Substitutions in a minibinder against an SH3b domain-containing protein

The target was an SH3b domain-containing protein from a Magnetococcales bacterium.

Target sequence: MKKTIQNLLLTSLLLTTSHAIAQEVDEMDIMYGSIRKSEANVRSGPGTQYPILWIYKKFGYPVEIIRKYQSWYQVRDIEGEMGWVYKSLISKRRTTLVGEGKPLVMYKQPDATEPLIKFAPGVILAVDHCTPHLCKIVYGNLSGWVVKKRLEMGVY

Starting minibinder: MPKPDEKVAFKDKAELLEALKEFDVLDKSEDEFQISYYARKRATGKYRLLIAPKDGGDPKGPLQ

A model of the two together, with the target as the first chain:
């Protein structure tokens, strides 16, 4: 006759602990940045003692900053590859990259009425901000709007 | 020169030069950050401004 109370307590305890832990860990740490120099070594660990895995060779190549240790960032790129880059080689300037397909059109206004320039796949663009479907970008002395789904990295 | 019918940016100089094989080049310019070709596409007669960053170009410059 008194068994209902015990079942409620067990159920409540299990639910509370699982959800709180998972959400706090998952929310913390994606920051967007880009390669600051024309060449940046990517290493297997946070220090010059670790071997170089590959080298980024493009100014403004977009990366996600997923962890830091001392003067080193662990980054992830558009291919999902992860490695460690010295902090001064990373800019917090937000960039993205034009995905595969037809040239991406930038418009002067978000209503897509005045095309300004087309970008071939692989062009790197500076991102000002994004709405749910569009991003405002900067290219040289031009700024305008592009479709977000054509961009790779950094546009959530 | 007349206003181009279209402007197109390429990821690098090599890709721009490959695209230029379909064009007659009318003018070329270069600054600290980018290279540009004003050209007429042979198949259509349309004028294009083709742009690429220079190697090692800072994205804060003309690409910003």
């Amino acid at each position: 006759m008194k068994k209902t109370i015990q079942n409620l307590l067990l159920t409540s305890l299990l639910l509370t602990t699982s959800h709180a832990i998972a959400q706090e860990v998952d929310e913390m740490d994606i920051m967007y940045g880009s390669i600051r120099k024309s060449e940046a070594n990517v290493r297997s660990g946070p220090g010059t003692q670790y071997p170089i895995l590959w080298i980024y060779k493009k100014f403004g190549y977009p990366v996600e900053i997923i962890r830091k240790y001392q003067s080193w960032y662990q980054v992830r790129d558009i291919e999902g590859e992860m490695g460690w880059v010295y902090k001064s080689l990373i800019s917090k300037r937000r960039t993205t990259l034009v995905g595969e397909g037809k040239p991406l059109v930038m418009y002067k206004q978000p209503d897509a009425t005045e095309p300004l320039i087309k970008f071939a796949p692989g062009v790197i663009l500076a991102v000002d901000h994004c709405t749910p479907h569009l991003c405002k970008i900067v290219y040289g002395n031009l700024s305008g709007w592009v479709v977000k789904k054509r961009l790779e990295m950094g546009v959530y | 020169m007349p206003k181009p019918d279209e402007k197109v940016a390429f990821k690098d100089k090599a890709e721009l030069l490959e695209a230029l094989k379909e064009f007659d080049v009318l003018d070329k310019s270069e600054d600290e950050f980018q290279i540009s070709y004003y050209a007429r596409k042979r198949a259509t007669g349309k004028y294009r401004l083709l742009i690429a960053p220079k190697d090692g170009g800072d994205p804060k410059g003309p690409l910003q």

All structures and binding outcomes described here were predicted by computation, and none was measured.

1. Changing binder lysine 7 to isoleucine made the candidate rank far worse than the starting design, which remained the template. Lys7, in the first strand, had rested against the target's Ile117 and shared a backbone hydrogen bond with its Lys118. Isoleucine could in principle do both, so these contacts did not explain why no reliable pose emerged.

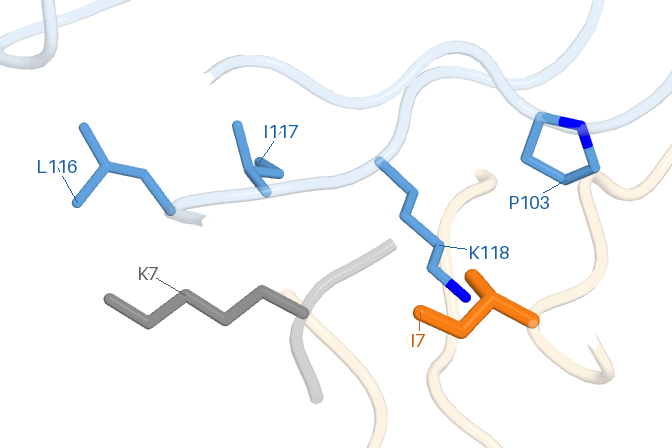
Lysine 7 to isoleucine, overlaid near target Leu116, Ile117 and Lys118, with the old side chain gray, the new one orange and target residues blue. These views use one predicted model apiece and draw its polar contacts as dashes; the text counts only contacts that most of the models share.

2. Alanine 9 to leucine was expected to hurt greatly and was not kept. Ala9, in the same strand, had formed backbone hydrogen bonds with target Lys118 and Ala120 while its methyl group met Phe119 and Tyr139. The candidate could not be placed with confidence, perhaps because a larger side chain crowded the paired strands.

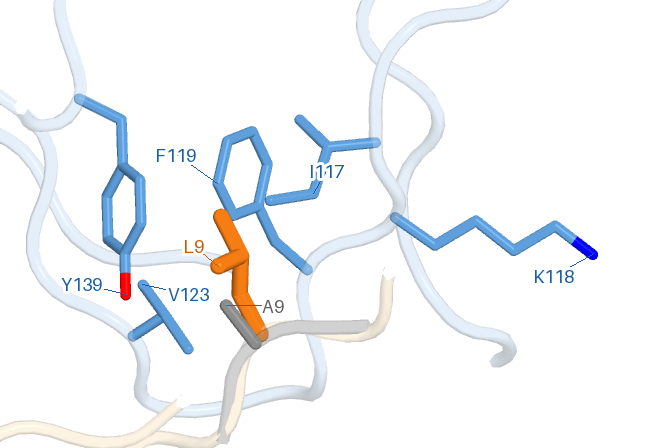
Alanine 9 to leucine, overlaid near target Phe119, Val123 and Tyr139.

3. With glutamate 6 changed to arginine, the candidate ranked far worse and was set aside. Glu6 had lain against the target's Lys118 and formed a salt bridge with it. Reversing the charge plausibly turned attraction into repulsion, and the binding mode became uncertain.

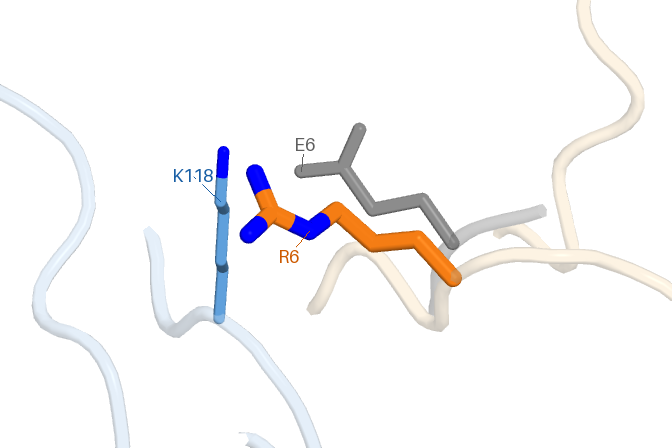
Glutamate 6 to arginine, overlaid beside target Lys118.

4. Leucine 63 to threonine ranked worse, leaving the template unchanged. Leu63, in the binder's C-terminal loop, had only grazed target Arg93 and Val138. Such marginal contacts offered little explanation for the absence of a dependable pose.

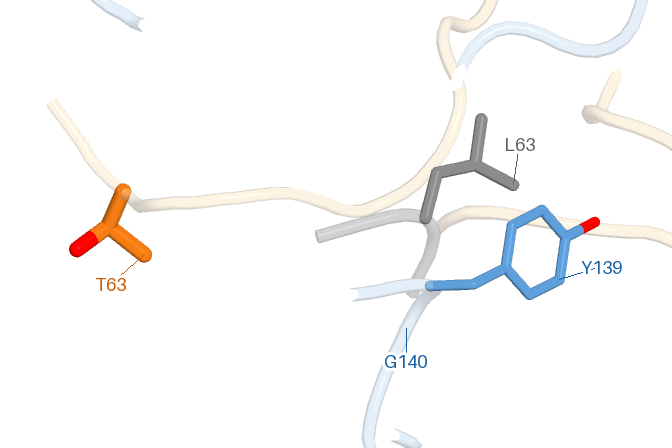
Leucine 63 to threonine, overlaid near target Tyr139 and Gly140.

5. The substitution of isoleucine 51 to glutamine ranked better and gave a new template. Both residues, in the fourth strand, only brushed target Ile117 and Tyr139, but the pose shifted. Binder Pro59 gained a backbone hydrogen bond with target Lys57 and contact with Tyr61, and binder Lys60 reached Trp54, while binder Lys11 left Val123. The benefit seemed to come from this repositioning.

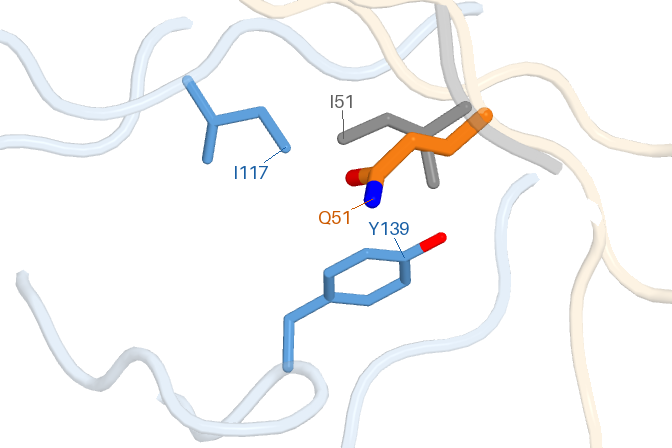
Isoleucine 51 to glutamine, beside target Ile117 and Tyr139.

6. Alanine 9 to glycine, aspartate 55 to asparagine, proline 59 to arginine and leucine 63 to glutamine together ranked far worse and were discarded. No trustworthy pose remained. Glycine removed the methyl that met target Phe119 and Tyr139. In the binder's loop, Pro59 had lain against target Lys58 and Tyr61, Leu63 against Ile52, and Asp55 loosely beside Lys57, Lys58 and Phe59. No single substitution could be blamed.

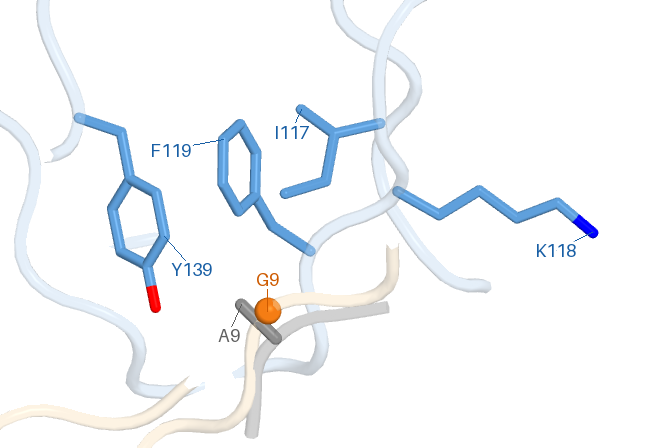
Alanine 9 to glycine, near target Phe119 and Tyr139.

7. A large penalty was predicted for aspartate 12 to proline, so the template stood. Asp12 had made only glancing contact with target Lys58. Proline removed a negative charge and may have distorted the loop after the first strand, though the candidate gave no firm pose in which to check this.

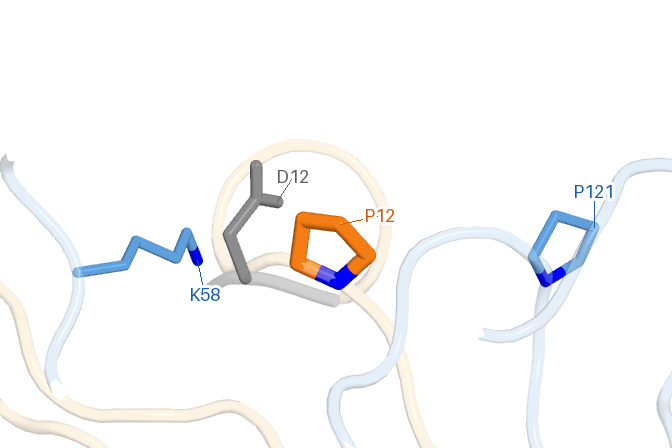
Aspartate 12 to proline, overlaid near target Lys58 and Pro121.

8. Combining glutamate 22 to aspartate, phenylalanine 33 to lysine, glutamine 34 to methionine and glutamine 51 to proline ranked far worse, and none was retained. Binder Glu22, in a helix, and Phe33, in a loop, had no consistent target contact. The two strand glutamines had skimmed target Tyr139, with Gln51 also near Ile117. The unresolved pose might have reflected damage to the binder's fold, since proline lacks the amide hydrogen used in strand pairing.

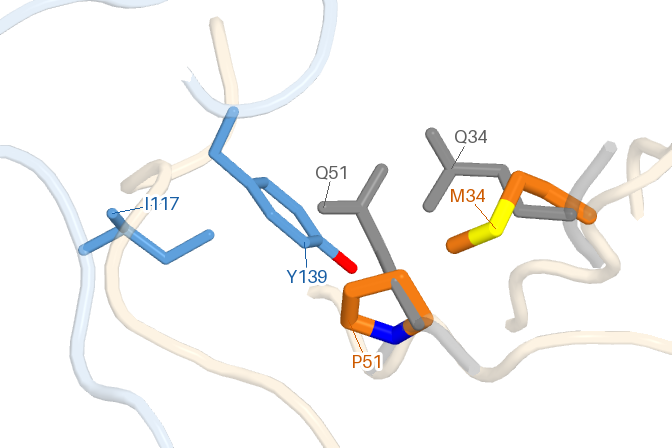
Glutamine 51 to proline and glutamine 34 to methionine, overlaid near target Ile117 and Tyr139.

9. Phenylalanine 10 to asparagine was expected to hurt severely and was dropped. Phe10, in the first strand, had covered the target's Ala120. A small polar amide probably could not replace that nonpolar surface, and the complex was no longer reliably modelled.

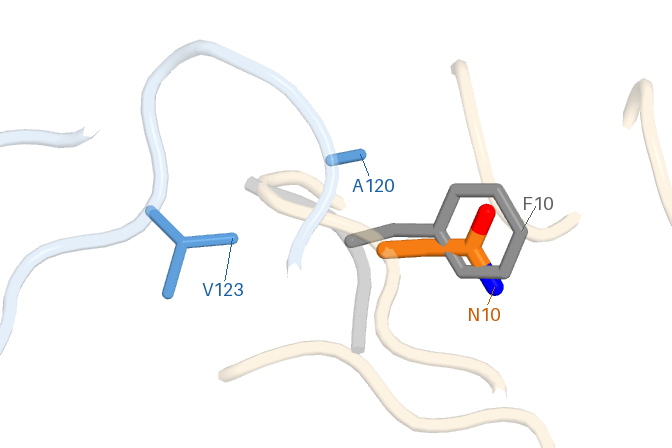
Phenylalanine 10 to asparagine, overlaid near target Ala120 and Val123.

10. The candidate carrying lysine 13 to arginine, phenylalanine 33 to aspartate, glutamine 34 to methionine and glutamine 51 to proline ranked far below the template, which was kept. Binder Lys13, in the helix, had no stable contact to lose. As in candidate 8, the pose was indeterminate. Both had Met34 and Pro51 and replaced Phe33 with a charged residue, suggesting a shared cause without identifying it.

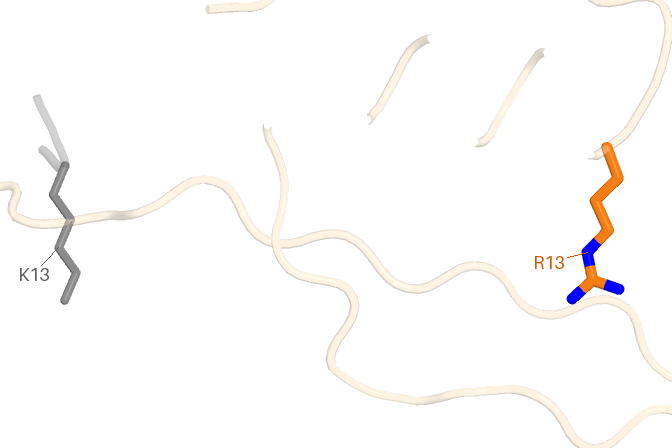
Lysine 13 to arginine, overlaid, with no target residue close enough to draw.

11. Phenylalanine 10 to tyrosine, lysine 11 to valine, glycine 56 to aspartate and leucine 63 to methionine jointly ranked far worse and were not adopted. Binder Lys11 had hydrogen-bonded through backbone to target Lys58 and touched Gly122. Binder Phe10 had met Ala120, Gly56 had grazed Lys58, and Leu63 had met Ile52. Without a credible new pose, the effects could not be separated.

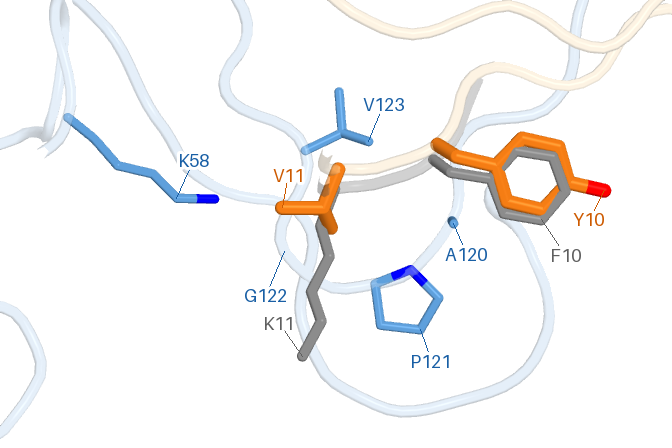
Lysine 11 to valine and phenylalanine 10 to tyrosine, near target Lys58, Ala120 and Gly122.

12. Changing aspartate 58 to leucine was expected to hurt considerably, and the template again stood. This loop aspartate had been only lightly in contact with target Lys57, too little to account for the failure to predict a clear pose.

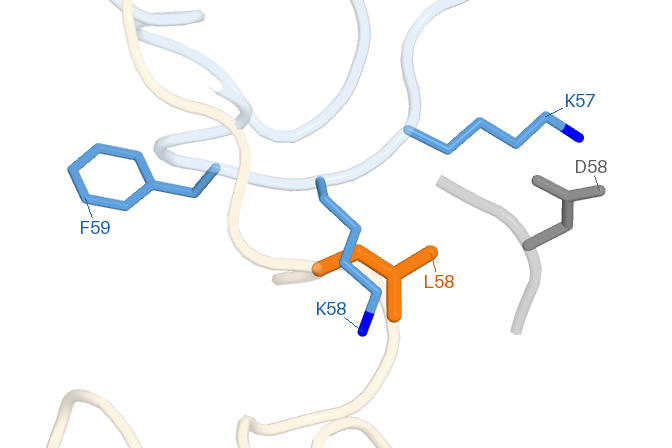
Aspartate 58 to leucine, overlaid near target Lys57, Lys58 and Phe59.

13. Lysine 7 to isoleucine, now made alongside Gln51, ranked far better and became the template. Ile7 preserved the contact with target Ile117 and the backbone bond to Lys118, while binder Lys11 regained Val123. Only position 51 distinguished this candidate from the first, so the substitution's value depended on its background. Shedding a positive charge near target Lys118 may have helped in the shifted pose.

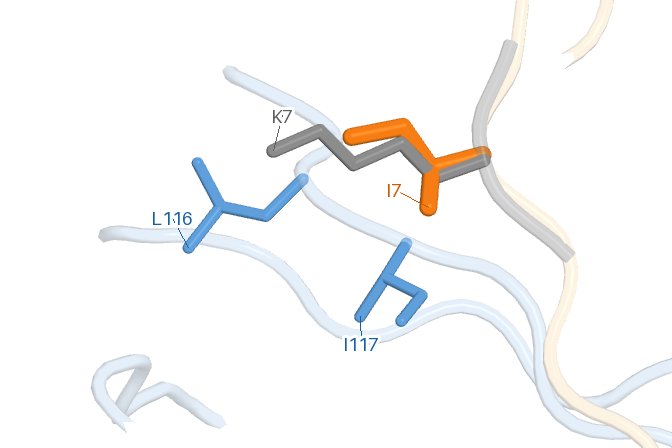
Lysine 7 to isoleucine, beside target Leu116 and Ile117.

14. Arginine 48 to tyrosine, aspartate 58 to valine, proline 59 to lysine and leucine 63 to proline ranked better as a set, and all were carried forward. Binder Val58 took over the backbone bond to target Lys57 from position 59 and nestled against Tyr56 and Tyr61. Binder Lys59 lay along target Trp54 and Tyr56 and formed salt bridges with Asp77 and Glu79, a fitting use of lysine's nonpolar stem and charged tip. Binder Lys60 exchanged those two aromatics for a salt bridge with Glu39 and a backbone bond with Ile55, and binder Asp55 paired with target Lys58. Pro63 kept the contact with target Ile52, Tyr48 in the fourth strand made no lasting contact, and Glu6 lost its packing against target Lys118. The loop appeared to have slid along the target, but no substitution could be credited alone.

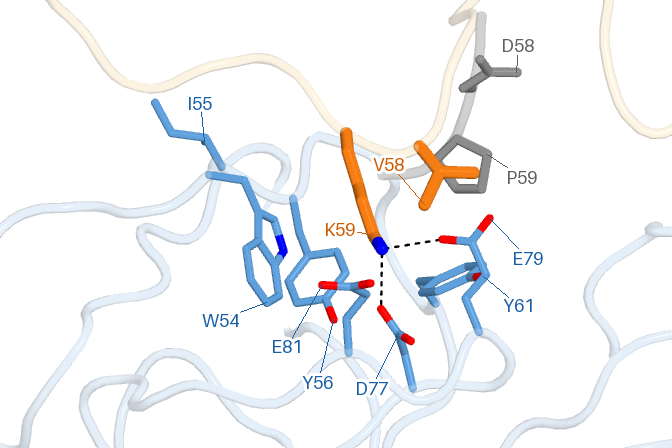
Proline 59 to lysine and aspartate 58 to valine, with the old binder overlaid on the new pose, near target Trp54, Tyr56, Tyr61, Asp77 and Glu79.

15. Isoleucine 7 to glutamate ranked about level with the template, which retained Ile7. Glu7 still met target Ile117 and bonded to the Lys118 backbone, and binder Gln51 settled against Tyr139. Position 7 therefore did not seem to require a hydrophobic side chain.

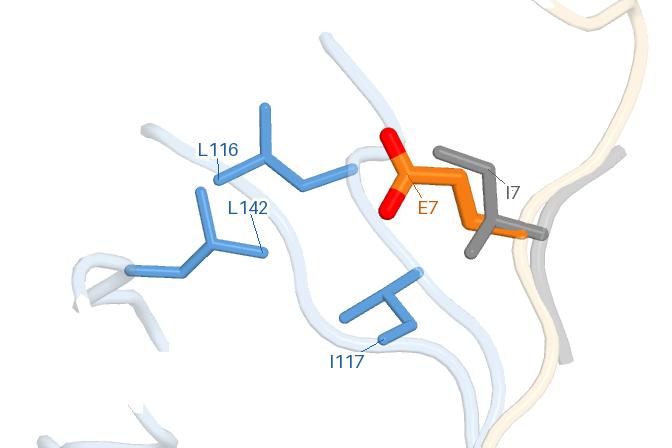
Isoleucine 7 to glutamate, near target Leu116, Ile117 and Leu142.

16. Alanine 9 to phenylalanine ranked far worse and was not taken up. Phe9 kept alanine's contacts and added target Val123, but binder Lys11 and Asp55 lost interactions with target Lys58, and the backbone bond to Lys57 passed from binder Val58 to Lys59. As with leucine, bulk here seemed poorly accommodated, with the cost appearing elsewhere in the interface.

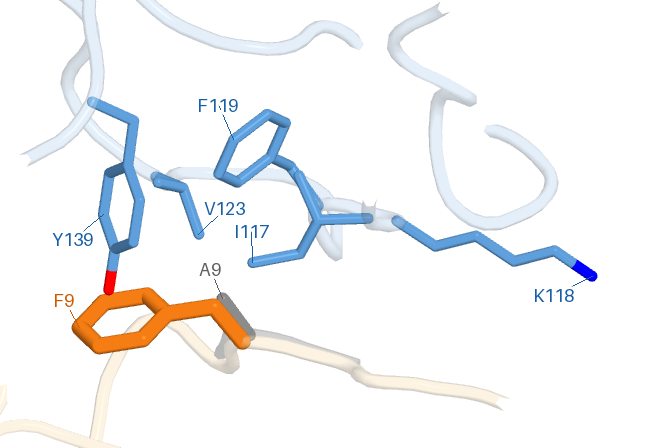
Alanine 9 to phenylalanine, among target Phe119, Val123 and Tyr139.

17. Isoleucine 7 to lysine, valine 8 to glutamate, glycine 57 to serine and valine 58 to alanine were together expected to hurt and were not kept. Binder Lys7 held the same contacts, Glu8 pressed more closely on target Lys118 and reached Pro103, and Ser57 stayed peripheral. Binder Ala58 kept its backbone bond and Tyr61 contact but traded Tyr56 for target Lys58. That lysine gained a hydrogen bond from binder Gly56 and lost packing with Asp55, while binder Lys60 approached the like-charged target Lys57. Reduced aromatic contact or charge repulsion might have contributed, but neither was isolated.

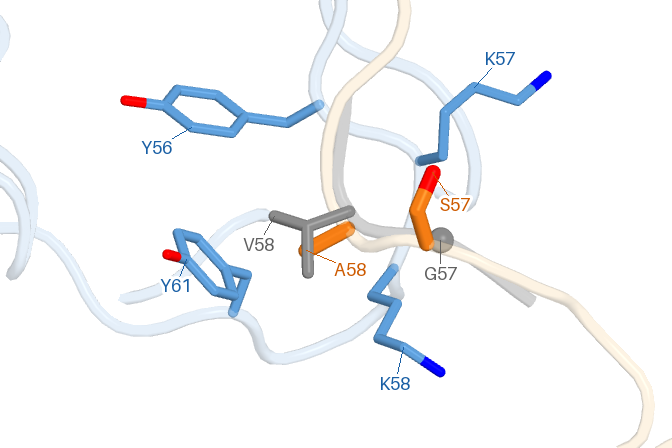
Valine 58 to alanine and glycine 57 to serine, near target Tyr56, Lys57, Lys58 and Tyr61.

The best design was candidate 14, which ranked far better than the start and had a confidently predicted interface. Its new residues were Ile7, Tyr48, Gln51, Val58, Lys59 and Pro63.

Final sequence: MPKPDEIVAFKDKAELLEALKEFDVLDKSEDEFQISYYARKRATGKYYLLQAPKDGGVKKGPPQ

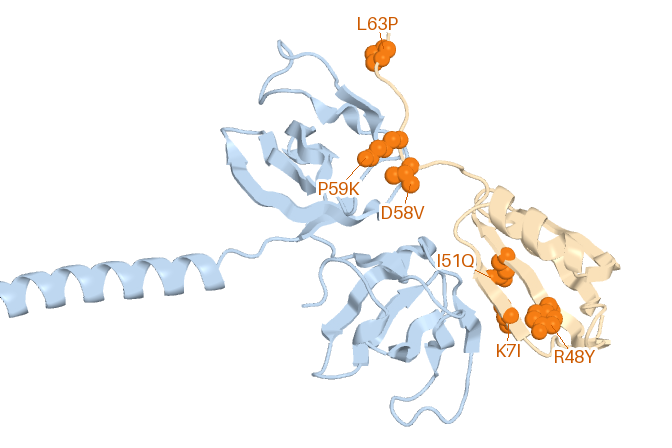
The final complex, with the target pale blue, the binder pale orange and side chains differing from the start as orange spheres.

The predictions favored a binder that held two regions of the target. Its first strand paired with the backbone of target Lys118 and Ala120, with acidic Glu6 facing Lys118, isoleucine or glutamate at 7 against Ile117, small Ala9 against Phe119 and Tyr139, and nonpolar Phe10 over Ala120. Binder Lys11 followed, touching target Lys58, Gly122 and Val123. Glutamine was preferred to isoleucine at binder position 51, apparently through its effect on the pose.

In the C-terminal loop, the favored combination set Asp55 against target Lys58, compact nonpolar Val58 against Tyr56 and Tyr61, Lys59 and Lys60 toward the acidic Asp77, Glu79 and Glu39, and Pro62 and Pro63 against Ile52. This arrangement was supported only as a set, and leucine alone at 58 had ranked far worse in an earlier template. The predictions also argued against bulk at binder position 9, positive charge at 6, a small polar residue at 10, proline at 12 and, less certainly, proline at 51.